A binder to this site on a lipocalin family protein from unclassified Mangrovimonas faces a problem of mixed chemistry. Leucines, isoleucines and aromatic rings lie among carboxylates and an arginine, so covering the nonpolar surface risks burying charges without partners. A nanobody was mutated against this site, each trial starting from the best design so far, the parent. All structures and binding outcomes here were computed, not measured.

Target sequence: MIKQNYLFWFLMLFILFSCSSNVEQGSSQNQNRALWGVWGHVALSIEGGDPITLYCPLILSVGATDFQEMRYYNDACESLDRTIGTYVFENSLITFQETDGPSYTSTVISLTDNEMVTQNIDSYSDEVMEHTWEKLDDI

Starting nanobody, numbered sequentially along the chain: QVQLQESGGGLVQAGGSLRLSCAASGNIYSIIRMGWYRQAPGKEREFVAGIINDSTRYADSVKGRFTISRDNAKNTVYLQMNSLKPEDTAVYYCAARISHRDDYYWGQGTQVTVSS

Predicted starting complex, target first:
Amino acid sequence: MIKQNYLFWFLMLFILFSCSSNVEQGSSQNQNRALWGVWGHVALSIEGGDPITLYCPLILSVGATDFQEMRYYNDACESLDRTIGTYVFENSLITFQETDGPSYTSTVISLTDNEMVTQNIDSYSDEVMEHTWEKLDDI
Amino acid sequence: QVQLQESGGGLVQAGGSLRLSCAASGNIYSIIRMGWYRQAPGKEREFVAGIINDSTRYADSVKGRFTISRDNAKNTVYLQMNSLKPEDTAVYYCAARISHRDDYYWGQGTQVTVSS
């Protein structure tokens, strides 16, 4: 995946600027910064259909190299369960690795300062799932 | 933890109807989607129907014959199966999706047998 046109182009640019061949570190951290923040999982679209609003959004906190997911337990949407791990973001693909747990991937379809859309294919239904995330105000 | 309990399976003649129920308990507020899946002997488990809020989706093989619905007060999802065919014979599983990833809780299953 690092062989994509964008990554090769970025590597050439950074190498020239830094006078060094160690451009991978700069590129990864720059791409990761766009993901940093606290995101609420607010909607789901199935097979390109109309978005379905989710009542209690899962909270995804993304740091420099780590993440935390919080799930709600009650009707006040208060978080009670927590999953933690690390992630890699390359070529629009986020690969999450839970601490002592499974790994999974999501494709970033769009990413702005306030909104992110990710996509996966449901392994049981083969449906294309698009997840809308809204960045929560500073917490 | 989410617990799912199916009921309503049984033996029915072709052309008949059955209604399956799936009661959810435990951490039900983490559930994004509820659905029904089935597995016939020697085959892989396949999607039948799913529901998020009021939005429903069906596998092509059951569209027009099966209806998924929910009762929020009872945290229960139903599968109304009409015009049953021998090909619908399977163990029917209730499932709850709890995240944007493929992370599911499953019931124990209920047998549906459609005789010709």

In the first trial, Y to H at position 29 with S to R at 99 was a predicted loss for binding. Y29 in CDR1 had rested against target Y73, N74 and D75, while S99 in CDR3 grazed target L58. The variant could not be placed reliably, so neither mutation could be singled out.

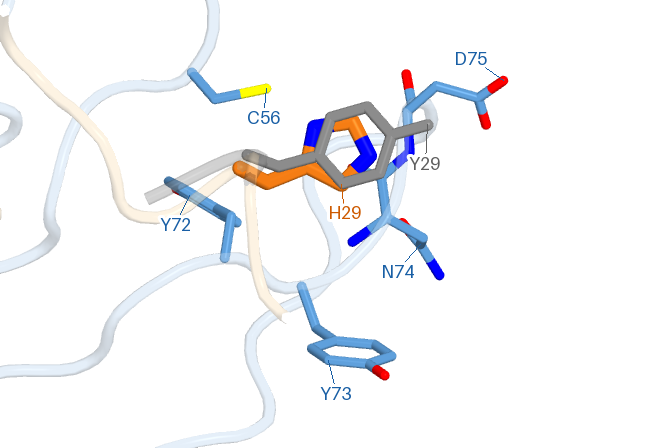
Y29H laid onto the earlier pose near target Y73, N74 and D75, with the old side chain gray, the new one orange and target residues blue. The close-ups each come from a single predicted structure, whose polar contacts are dashed; the text goes by what most predictions agree on, which may be fewer bonds.

Carrying N to L at position 53 and H to T at 100, the binder was predicted to be much weaker. N53 in CDR2 had hydrogen-bonded to the backbone of target T53. H100 in CDR3 had lain against target L58, H131 and W133 and bonded to E69, a span threonine may be too short to cover. No dependable complex emerged.

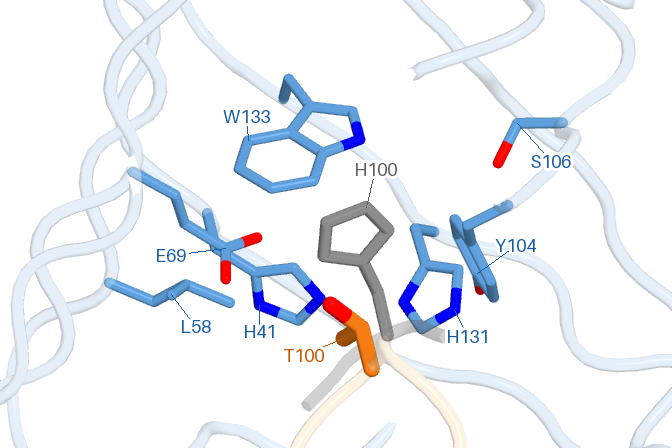
H100T among target L58, E69, H131 and W133.

Under I to R at position 32 and D to E at 102, the modelled interface became far weaker, with no settled pose. I32 had skimmed target H41, L44 and L54, plausibly a poor place for a charge. D102 had hydrogen-bonded to target S123, a geometry that a longer side chain could upset.

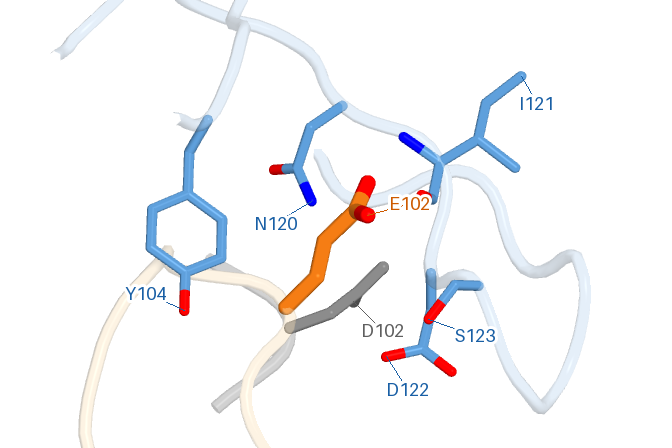
D102E beside target D122 and S123.

The variant with R to K at position 33 and N to R at 53 was the weaker binder in prediction. K33 kept the salt bridge to target E127 and added bonds to D122 and S125. R53 retained the bond to target T53 and leaned on target I52. These richer contacts did not explain the decline.

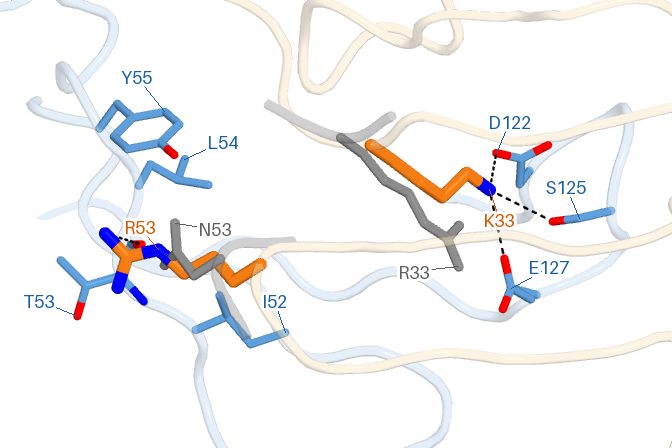
N53R and R33K with target I52, T53, D122, S125 and E127.

Modelling H to Y at position 100 with D to A at 103 suggested severely impaired binding, and gave no trustworthy pose. D103 had only brushed target R71, whereas H100 was closely surrounded. Tyrosine may have been too large there, though it was not tested alone.

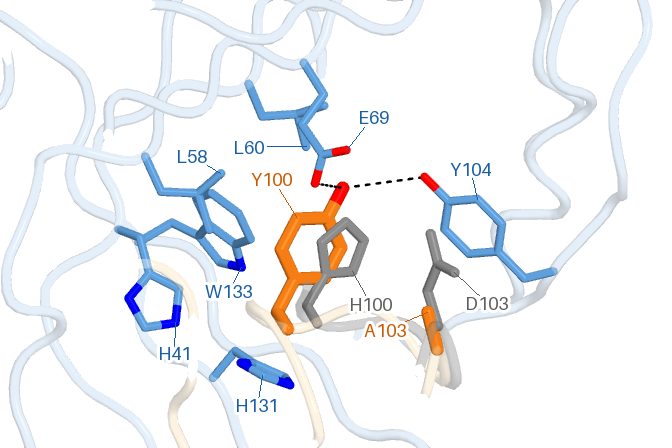
H100Y and D103A, with target L58, E69, H131 and W133.

Judged against the parent, R to L at position 57 greatly diminished predicted binding. This CDR2 arginine had lain along target I46 and E47 and formed a salt bridge with E127. Leucine offered nonpolar surface but no charge, and the pose became uncertain.

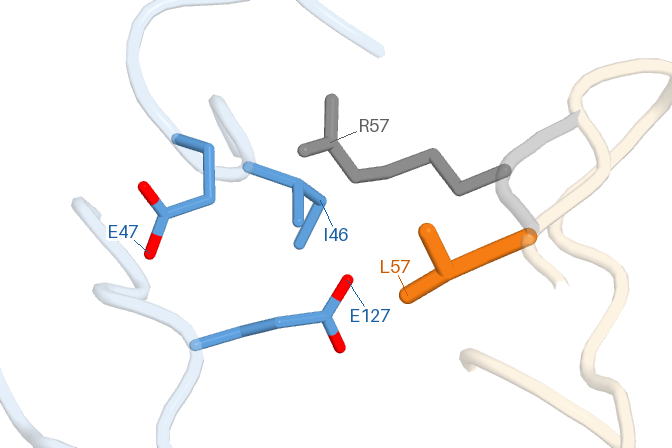
R57L near target I46, E47 and E127.

Y to F at position 29 with D to R at 102 was a large computed loss, again without a credible pose. Position 29 gave up its hydroxyl. Arginine at 102 removed a like-charge pairing with target D122, but also the carboxylate that had bonded to S123, which may have mattered more.

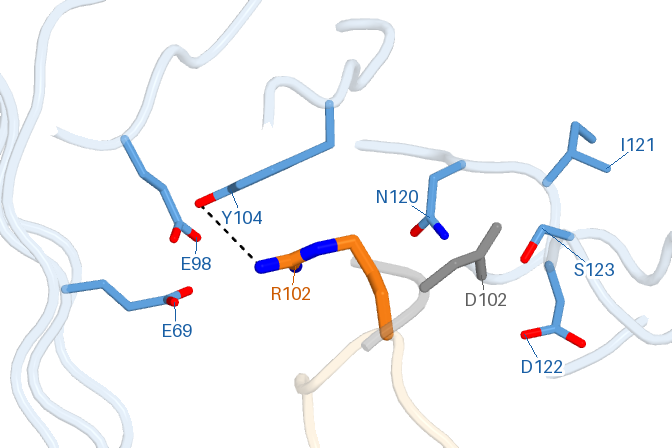
D102R near target D122 and S123.

With Y to W at position 104, the binder was expected to be far weaker. Y104 in CDR3 had hydrogen-bonded to target D122 while resting on Y124. No firm placement was found for the tryptophan variant, suggesting that the hydroxyl, the smaller ring or both were needed.

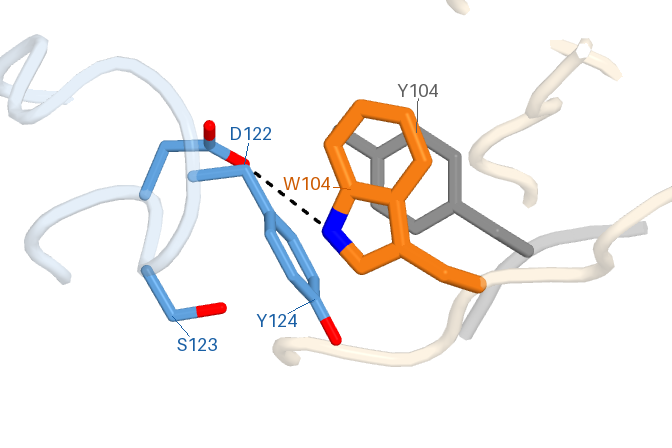
Y104W beside target D122 and Y124.

Under R to M at position 57, the predicted interface weakened sharply and the pose was unresolved. Methionine is long and flexible but, like leucine, cannot pair with target E127. The two results together pointed to a need for arginine's charged tip. The starting design remained the parent.

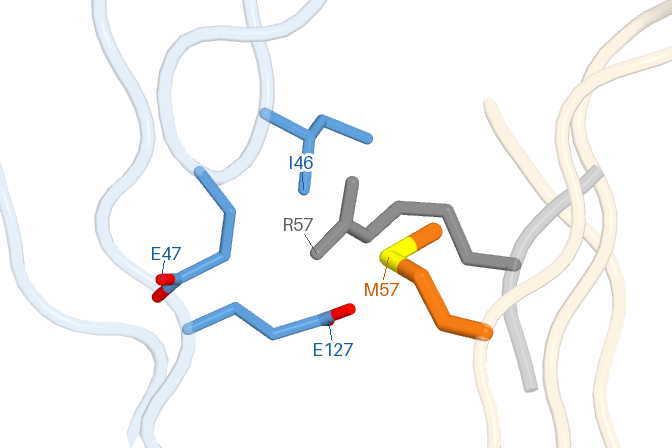
R57M near target I46, E47 and E127.

The variant with R to Y at position 33 and S to P at 99 was the stronger binder in the model, and became the parent. Y33 traded the salt bridge with target E127 for contact with M129. P99 settled against target L44, its backbone hydrogen-bonding to N120, and binder I31 gained contact with target L54 and L58. Better coverage of nonpolar surface was a plausible cause.

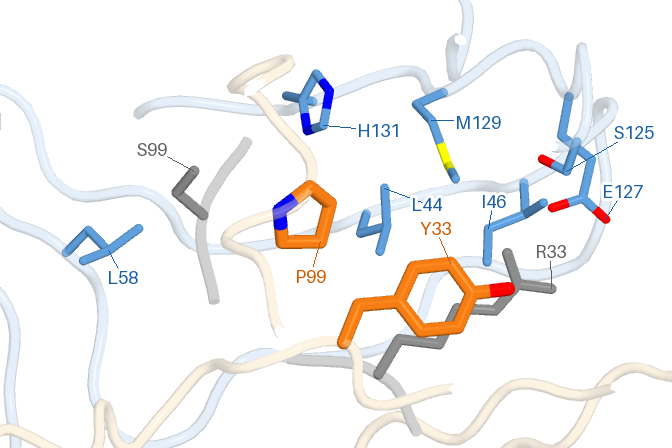
R33Y and S99P with target L44, E127 and M129.

H to Q at position 100 appeared to leave modelled binding unaffected, and was not kept. Glutamine lost the hydrogen bond to target E69 but still lay against H131 and W133. A new backbone bond between binder I28 and target N74 may have compensated.

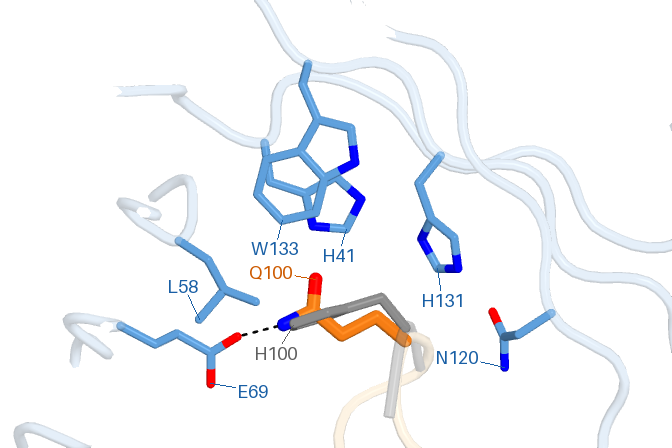
H100Q among target E69, H131 and W133.

Relative to the parent, I to Y at position 98 improved predicted binding and was carried forward. The CDR3 isoleucine had pressed against target R71, whereas the tyrosine made only glancing contact with L58. The contacts offered no clear reason for the gain.

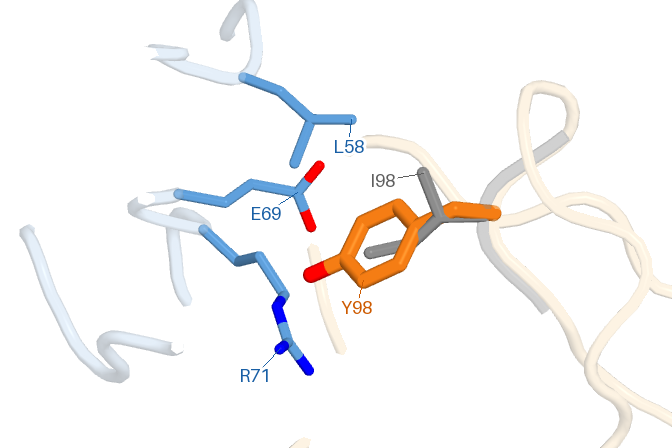
I98Y near target L58 and R71.

P to S at position 99, a reversion, was a heavy predicted loss. Serine hydrogen-bonded to target H41 but gave up the L44 contact and the backbone bond to N120, and CDR1 contacts shifted. This isolated the proline's value, which probably came from its nonpolar ring and its restraint of the loop.

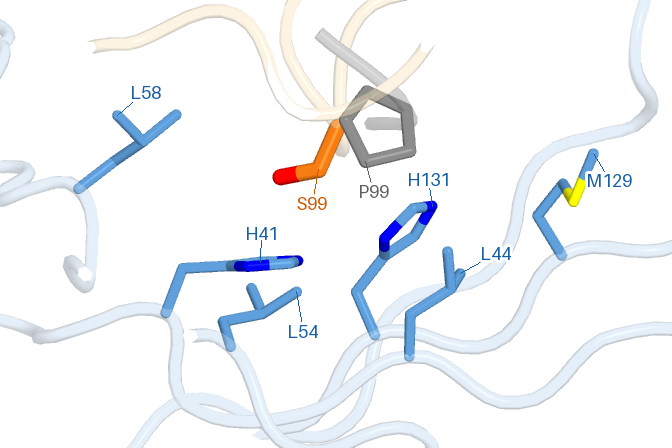
P99S near target H41 and L44.

Carrying Y to R at position 98 and Y to W at 105, the binder was computed to be much weaker. R98 formed a salt bridge with target D81 but lay against the like charge of R71, and binder Y29 lost its own bond to D81. Neither residue at 105 held the target steadily, so repulsion at 98 was the likelier cause, though unproven.

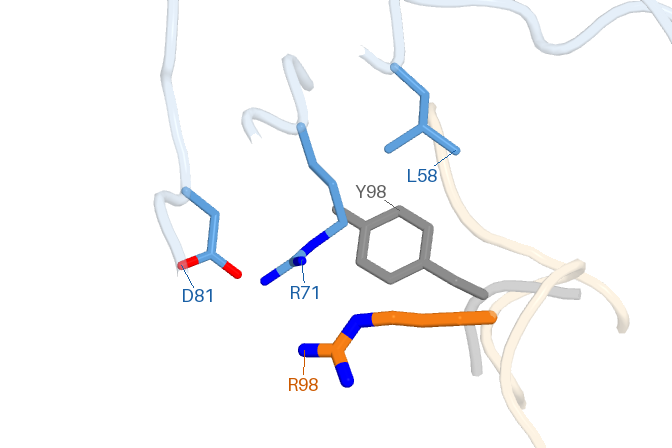
Y98R near target L58, R71 and D81.

Under I to V at position 28 and N to V at 53, the modelled interface became stronger, and this design took over as parent. V28 lost the backbone bond to target N74. V53 stayed against target I52 but no longer bonded to T53. Valine may suit that nonpolar neighbour, but the contacts did not account for the improvement.

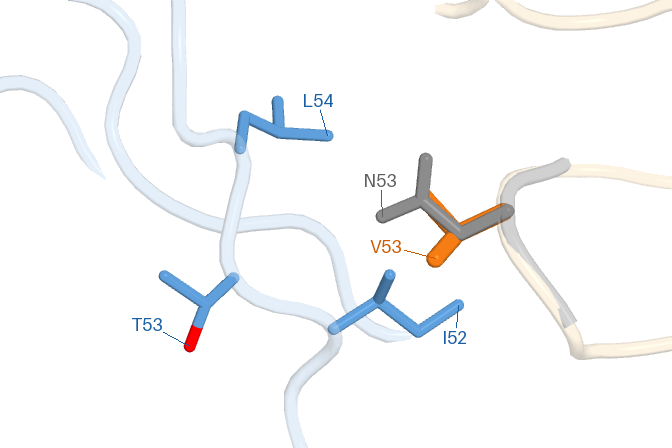
N53V beside target I52 and T53.

The variant with D to V at position 103 was predicted to be the stronger binder, and it too was adopted. Aspartate had scarcely reached target P102, while valine sat against its ring. A small hydrocarbon side chain presumably matched the proline better than a carboxylate, which is costly to strip of water.

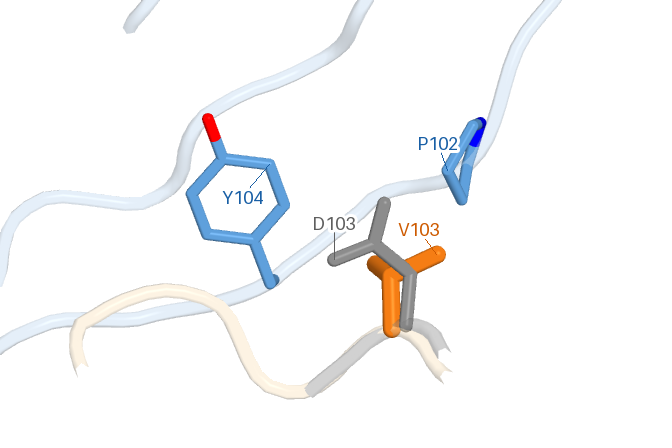
D103V near target P102 and Y104.

Modelled on this parent, H to Q at position 100 appeared to impair binding. Both residues contacted target H41, H131 and W133 and bonded to E69. The contacts therefore did not show why a previously neutral mutation now carried a cost.

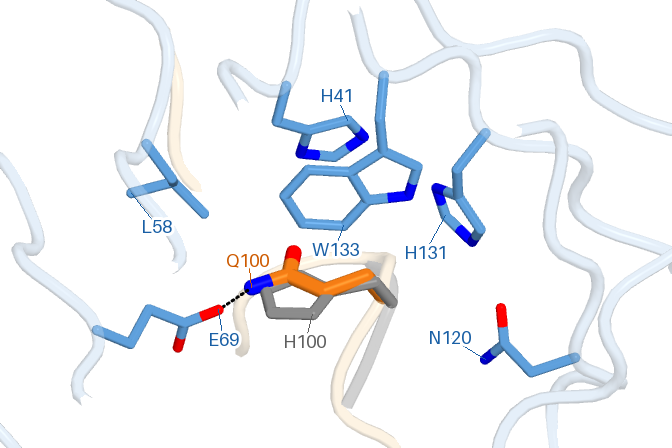
H100Q among target H41, E69, H131 and W133.

Against the same parent, I to V at position 52 with H to Q at 100 diminished predicted binding. V52 in CDR2 still touched target L44 and Q100 kept histidine's partners, but binder P99 lost contact with target H131. Since glutamine alone had been unfavorable, the valine could not be blamed.

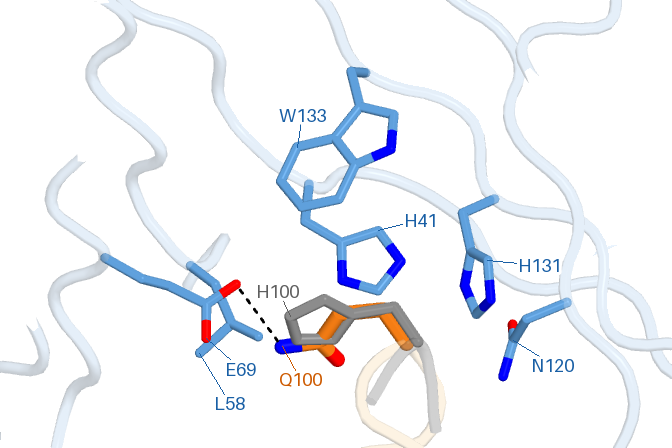
H100Q with target H41, E69, H131 and W133.

The best design overall carried I28V, R33Y, N53V, I98Y, S99P and D103V. It was predicted to bind far better than the start, through a confidently modelled interface.

Final nanobody: QVQLQESGGGLVQAGGSLRLSCAASGNVYSIIYMGWYRQAPGKEREFVAGIIVDSTRYADSVKGRFTISRDNAKNTVYLQMNSLKPEDTAVYYCAARYPHRDVYYWGQGTQVTVSS

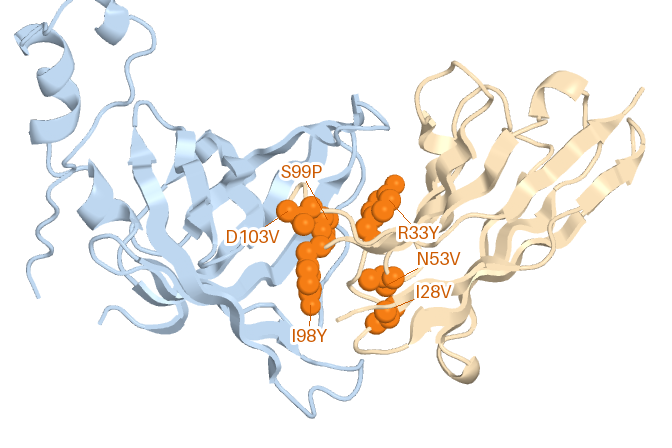
The final complex, with the target pale blue, the binder pale orange and side chains that differ from the start as orange spheres.

The predictions favored an interface centered on CDR3: proline at 99 against target L44, histidine at 100 among target H41, E69, H131 and W133, and valine at 103 on target P102. They favored tyrosine at 98, which finally lay against target L58 and R71, and supported Y33 and V53, though only in paired mutations. The polar anchors to preserve were binder R57 with target E127, Y104 with target D122 and, less certainly, D102 with target S123. Never varied, binder R97 and R101 formed salt bridges with target D122 and E98, while framework Y37, R45, F47 and W106 surrounded target Y124.

The predictions argued against nonpolar residues at 57, serine at 99, tryptophan at 104 and probably added positive charge beside target R71. Overall, they favored close nonpolar fit around a retained set of polar anchors, and extra hydrogen bonds or salt bridges were no guarantee of improvement.